Engineer: The target is a hydantoinase B/oxoprolinase domain-containing protein from an unclassified Mesorhizobium, possibly just one domain of it, and the binder is a nanobody.

Target: MPGVPDEVIRACHDAIESAAAPFGATRVRVSSAGLVRQLSRDTISAPVEVSIDYVRQGSVETRQAPIKCELNATGSVIGLT

Starting design: EVQLVESGGGLVQPGGSLRLSCAASGFAIILGSMAWFRQAPGKEREFVAESRPPGGTNYGASVVGRFTMSRDDSKNTVYLQMNSLRAEDTAVYYCAARTGAGGRGRFDYWGQGTLVTVSS

Structure prediction before any mutation:
Amino acid sequence: MPGVPDEVIRACHDAIESAAAPFGATRVRVSSAGLVRQLSRDTISAPVEVSIDYVRQGSVETRQAPIKCELNATGSVIGLT
Amino acid sequence: EVQLVESGGGLVQPGGSLRLSCAASGFAIILGSMAWFRQAPGKEREFVAESRPPGGTNYGASVVGRFTMSRDDSKNTVYLQMNSLRAEDTAVYYCAARTGAGGRGRFDYWGQGTLVTVSS
């Protein structure tokens, strides 16, 4: 099952969760949406599908989108586009 | 780098309709707030509408009931449907974005604007 490695998925999940938390996100799910792409010697782009649950006025609103998760050579997320 | 590109402006008669688009790149709008502002010649920039990731849309008093903002997170794009246009709606319309949930009212990223002219 080719795609984004599990360690990269975990890093992307944590970064997305941090970015969404100020808006009241309660649950973030991230899955591979394709193959990792080399952007430069030091940078990769991991295509992911993201599902985010937000609590609003006593109910849950779920939003979904593809995101490009960009990581540097040390495995740190440096961009979410 | 974050870029916001507005489109859809033009010349329209009073009572007409127009739909504006704002395509975002370098920033996933599912993770931020998007807004529309406008500025008529000689006037201060005016808030038009804002959409946060969760929740509905807030509108400026001058446009509520006539304008509808929507977002498509999967296309990274927001829209402004403008109905029942009046001469006073003539302005340059700007798309704006912020990535934090801060309550400061400040937007960090702005588009170049698209001109809407409402004239007979």

How does it sit?

Analyst: All structures and binding effects here are computed predictions, not laboratory measurements. Numbering is sequential along each chain, not an antibody scheme.

In CDR1, A28 rests on the target's I67 and T81, and L31 on A19, I67 and L80. I30 lies against the strand residues I52, R63, Q64, A65 and I67, its backbone hydrogen-bonding to Y54. In CDR2, P53 and P54 cover the target's F23 and Y54, while the backbones of P53 and G55 bond to R63 and E61, respectively. Framework D73 forms a salt bridge with the target's R63, which also lies near the binder's like-charged R71. In CDR3, A101 meets the target's helical P22.

Engineer: Against that reference, what do S33I in CDR1 and R106S in CDR3 do?

Analyst: S33 only grazes the target's F23, and R106 has no stable contact. The predicted effect is positive, so both changes enter the reference. I33 packs against F23, S106 stays clear, and I30 loses its bond to Y54. Covering an aromatic ring with a hydrophobic side chain plausibly helps, though neither change is isolated.

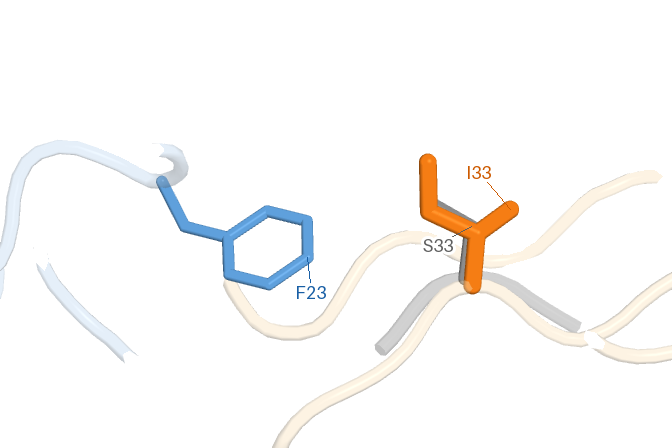
S33I beside the target's F23, with the old side chain gray, the new one orange and target residues blue. Each close-up shows one of several predicted models, with close polar atoms joined by dashes; a bond that most other predictions lack is treated as absent in the text.

Engineer: What about L31K with G55W?

Analyst: L31 sits on the target's A19, I67 and L80, and G55's backbone bonds to E61. This is a large predicted loss, with no reliable pose. Burying lysine's charge among hydrophobic residues could be costly, as could forcing tryptophan into a glycine's space.

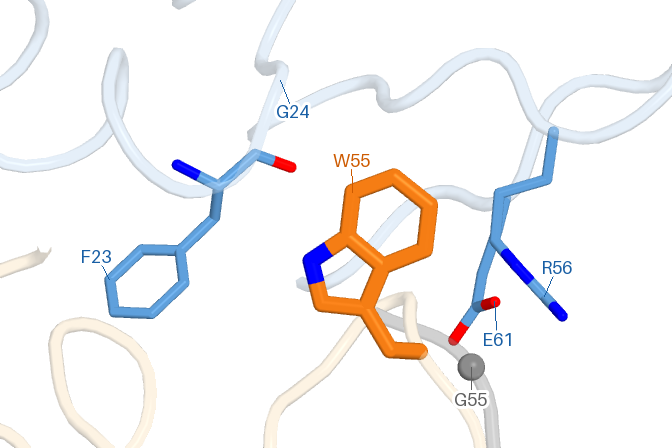
G55W laid onto the earlier pose, near the target's F23, G24, R56 and E61.

Engineer: And replacing the CDR2 prolines, with P53A and P54K?

Analyst: Both touch the target's F23; P54 also meets Y54, and P53's backbone bonds to R63. The design is a far poorer predicted binder and cannot be placed confidently. The prolines may stiffen the loop, and lysine may be unwelcome near the target's arginines.

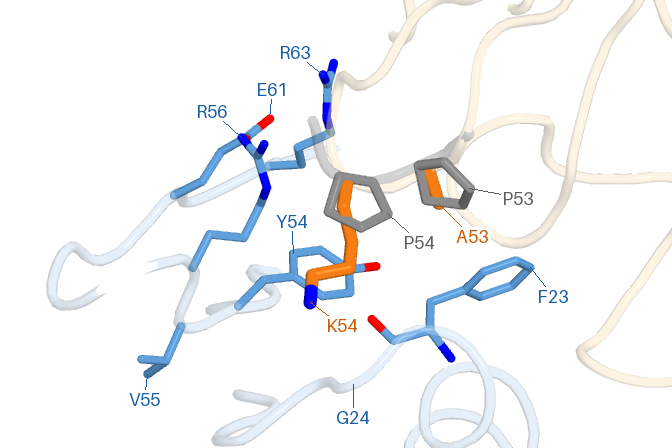
P53A and P54K laid onto the earlier pose, near the target's F23, Y54, R56 and R63.

Engineer: How do R52S and P53V fare in that loop?

Analyst: The binder's R52 brushes the target's R63, while P53 holds F23 and R63. The predicted effect is negative. S52 makes no lasting contact, and V53 lies on Y54 and R63 instead of F23. I30 regains its Y54 bond, but L31 leaves A19 and G55 releases E61. Weaker coverage of the helix may be the cost.

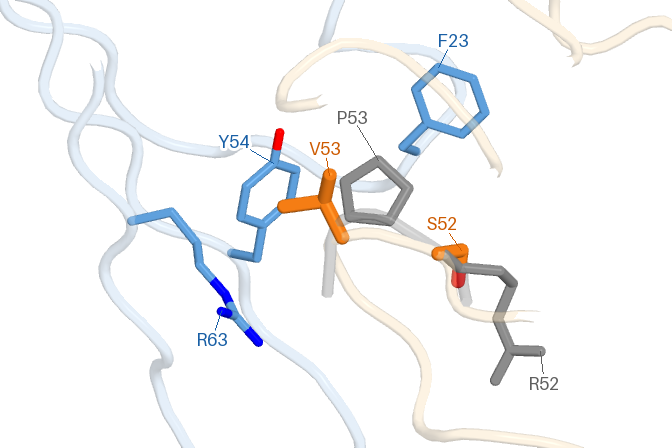
R52S and P53V with the target's F23, Y54 and R63.

Engineer: What does F27L do in CDR1?

Analyst: F27 has only glancing contact with the target's L80 and T81. The change brings a predicted loss. The pose shifts, putting L27 on P22 and F23, while I30 leaves Q64 and A65, and L31 leaves I67. The phenylalanine may help position CDR1.

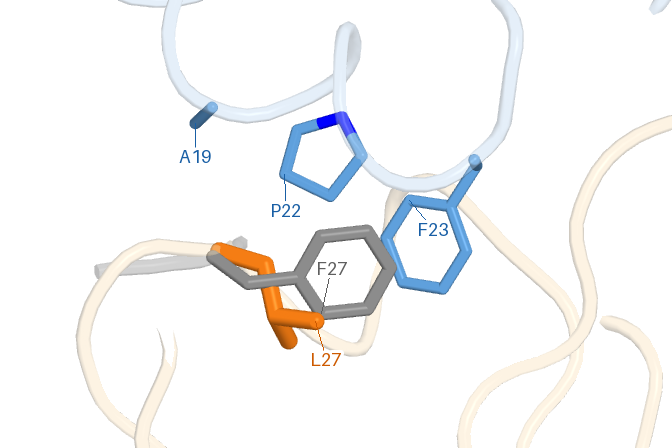
F27L near the target's A19, P22 and F23, with the old binder laid onto the new pose.

Engineer: Suppose I30Y comes with G55D?

Analyst: I30 spans the target's I52, R63, Q64, A65 and I67, and G55 bonds to E61. The predicted effect is strongly negative, and no dependable pose emerges. Tyrosine may be too bulky against the strands, and aspartate could repel E61.

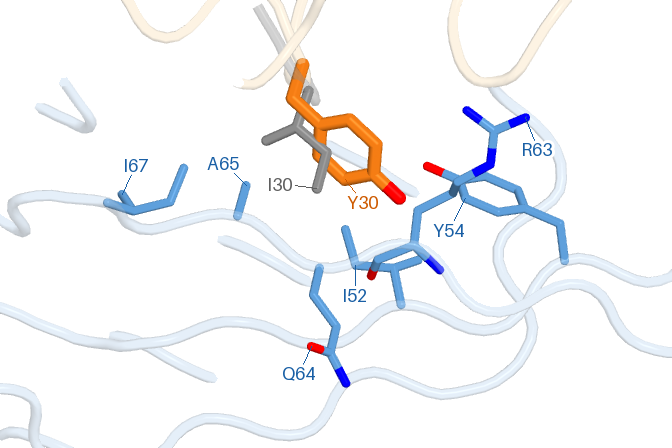
I30Y among the target's I52, Y54, R63, Q64, A65 and I67.

Engineer: What about L31I alone?

Analyst: L31 bridges the target's A19, I67 and L80. Its isomer makes a poorer predicted binder. I31 keeps only L80, and P53 loses F23 and its R63 bond, although I30 bonds to Y54 and P54 reaches the target's R56. Shape apparently matters here as well as hydrophobicity.

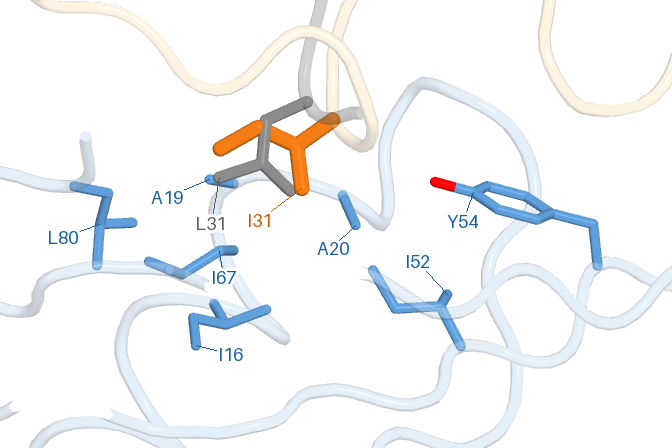
L31I with the target's A19, I67, L80 and neighbors.

Engineer: And D108A in CDR3?

Analyst: D108 has no consistent contact with the target. The predicted loss is large, leaving the pose uncertain. Interface contacts don't explain this; the aspartate might support CDR3's own shape.

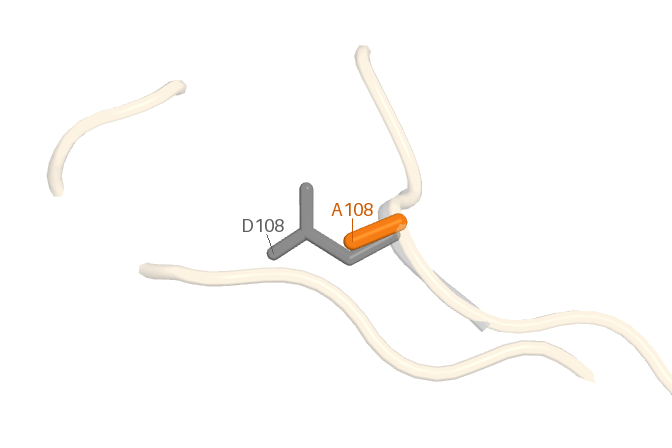
D108A laid onto the earlier pose, with no target residue close enough to draw.

Engineer: What happens with P53S by itself?

Analyst: P53 rests on the target's F23 and bonds through its backbone to R63. The result is a predicted loss. S53 lies on Y54 and hydrogen-bonds to R63, which R71 now presses against, while A28 leaves T81 and L31 leaves A19. As with valine, position 53 gives up F23, suggesting that proline seats the loop better.

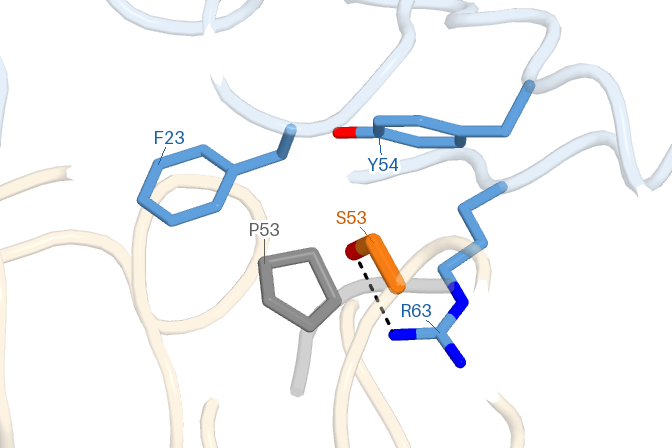
P53S with the target's F23, Y54 and R63.

Engineer: How about G56T in CDR2?

Analyst: The binder's G56 just skims the target's R56. The design is a better predicted binder and becomes the reference. T56 has no firm contact in this model. The backbone bond to R63 passes from P53 to P54, P54 leaves F23, and G55 releases E61. Those contacts don't explain the gain; threonine may restrain a flexible loop.

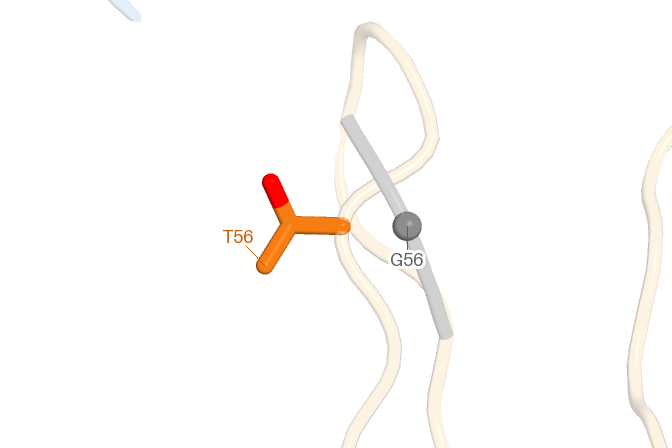
G56T, with no target residue close enough to draw.

Engineer: What about L31V with S106R, which restores the arginine?

Analyst: L31 now touches the target's A19, A20, I67 and L80, and S106 has no steady partner. This is a predicted gain, and both changes carry forward. V31 keeps A19 and A20, while R106 stays clear. A28 gains a backbone-to-backbone hydrogen bond with L80, and I30 leaves I67. Valine, smaller than leucine or isoleucine, may let CDR1 settle closer, though the arginine could contribute.

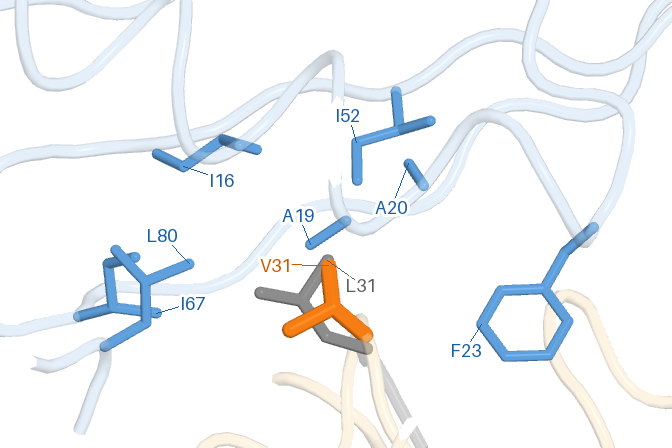
L31V with the target's A19, A20, I67, L80 and neighbors.

Engineer: What does F27A do?

Analyst: F27 still lightly touches the target's L80 and T81. The predicted effect is strongly negative. A27 packs against I67, L80 and T81, but A28 loses T81. I30 and P53 gain contact with Y54, and P54 with E61. Added contacts evidently needn't help; as with leucine, the loop may miss the ring's support.

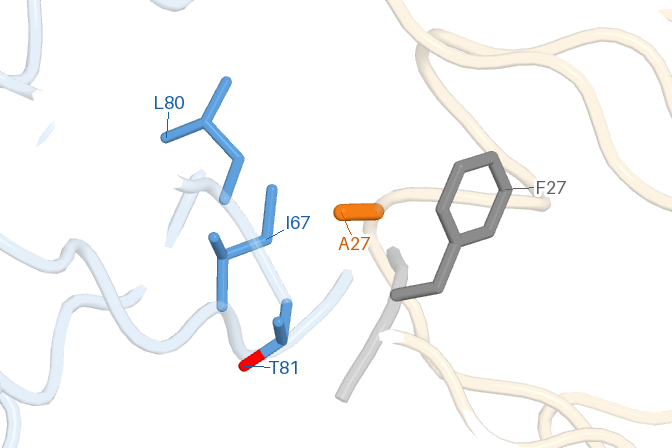
F27A near the target's I67, L80 and T81, with the old binder laid onto the new pose.

Engineer: And I30E?

Analyst: I30 lies on the target's I52, R63, Q64 and A65. Glutamate makes a much poorer predicted binder, without a trustworthy pose. Despite R63 nearby, burying a charge against I52 and A65 is probably too costly.

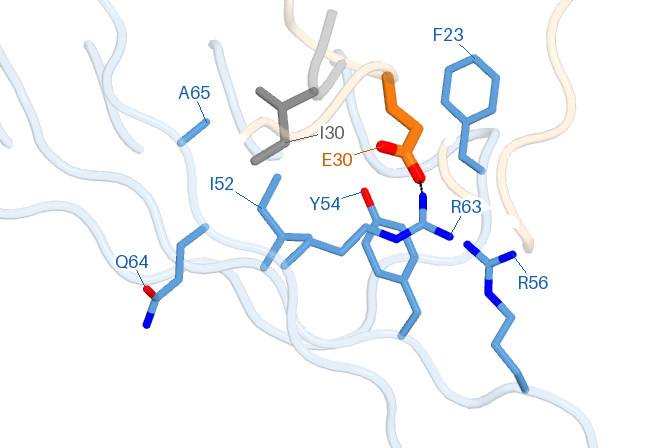
I30E among the target's I52, R63, Q64, A65 and neighbors.

Engineer: How do G26S and A28N fare in CDR1?

Analyst: G26 grazes the target's T81, while A28 rests on I67 and T81 and bonds to L80's backbone. Together they bring a large predicted loss. The binder shifts, leaving S26 without a stable contact and N28 brushing the target's Q38 and I44. Asparagine may be too large and polar for alanine's place, or the loop may need its glycine.

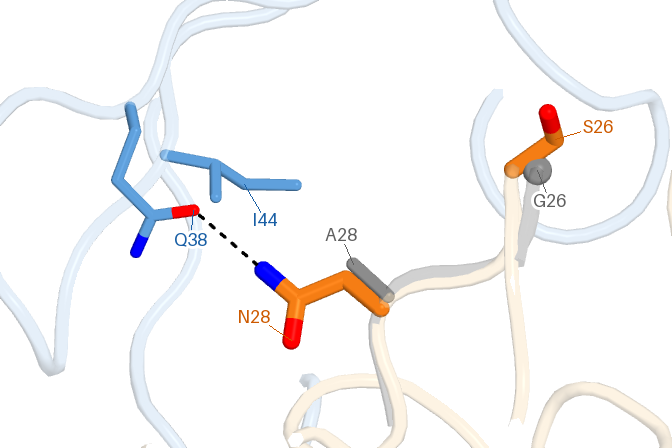
G26S and A28N with the target's Q38 and I44, the old binder laid onto the new pose.

Engineer: What about F27Y with T56A?

Analyst: F27 skims the target's L80 and T81, and in the current reference T56 hydrogen-bonds to the target's R56. The predicted effect is strongly negative, with no convincing placement. Alanine cannot make threonine's side-chain bond, and tyrosine's hydroxyl may disturb CDR1; either could be responsible.

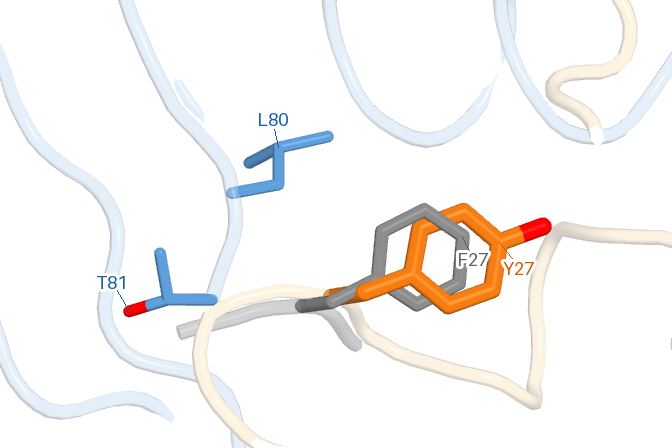
F27Y beside the target's L80 and T81.

Engineer: And I30V with G100A in CDR3?

Analyst: I30 covers the target's I52, R63, Q64 and A65, and G100 is at the fringe of F23. The pair gives a predicted loss. V30 touches I52, A65 and I67 and bonds to Y54, but gives up R63 and Q64. A100 packs against P22 and F23, P53 gains Y54, and P54 gains E61. Valine may be too short, or the added methyl at 100 may crowd the helix.

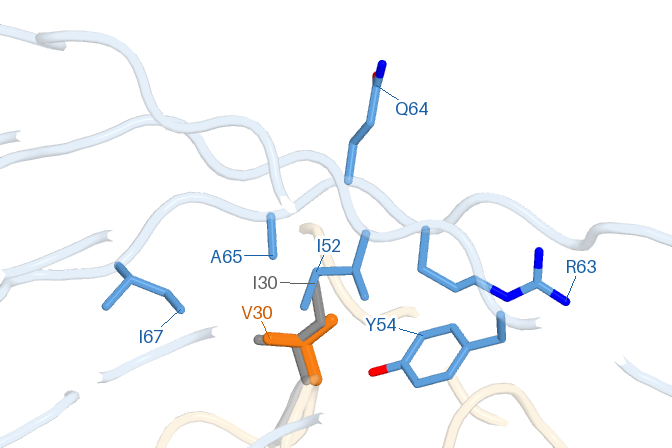
I30V among the target's I52, Y54, R63, Q64, A65 and I67.

Engineer: What does R52F do?

Analyst: The binder's R52 now brushes the target's F23. The predicted effect is essentially neutral, so the reference stays. F52 packs against F23, perhaps adding little because I33 and P53 already cover it.

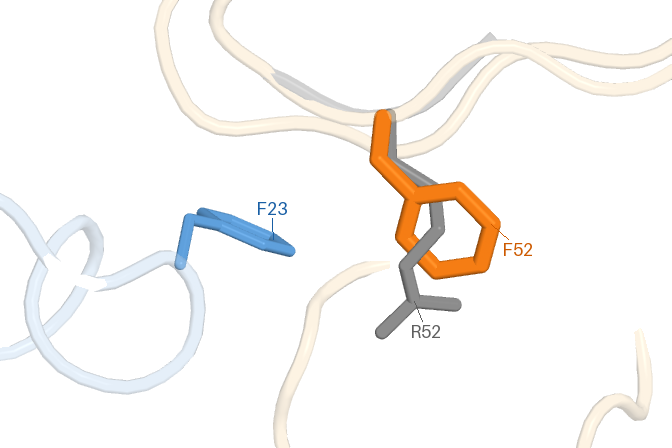
R52F beside the target's F23.

Engineer: Which design comes out best overall?

Analyst: The one carrying L31V, S33I and G56T, a far better predicted binder than the start, with a confidently modelled interface.

Final design: EVQLVESGGGLVQPGGSLRLSCAASGFAIIVGIMAWFRQAPGKEREFVAESRPPGTTNYGASVVGRFTMSRDDSKNTVYLQMNSLRAEDTAVYYCAARTGAGGRGRFDYWGQGTLVTVSS

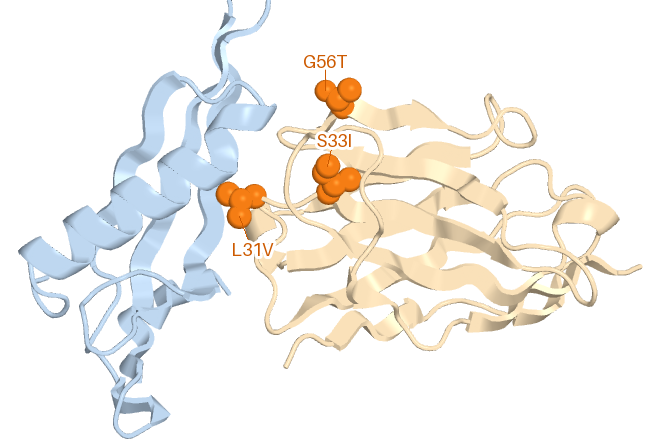
The final complex, with the target pale blue, the binder pale orange and side chains differing from the start as orange spheres.

Engineer: So what does this target want from a binder?

Analyst: The predictions favor compact, nonpolar side chains across its helix and strands. On the helix, V31 fits A19 and A20, while I33, P53 and A101 surround F23, with A101 also on P22. On the strands, isoleucine at 30 suits I52, R63, Q64 and A65. A small A28 rests on I67 and T81 and bonds to L80's backbone. P54 covers the target's Y54, R56 and R63 and bonds to R63, while T56 offers a hydrogen bond to the target's R56.

They also favor keeping F27 and D108, despite little direct contact. They disfavor a charge at 30 and replacing P53, and, less certainly because those changes come in pairs, a charge at 31 or 54, bulk at 28 or 30, and large or acidic residues at 55.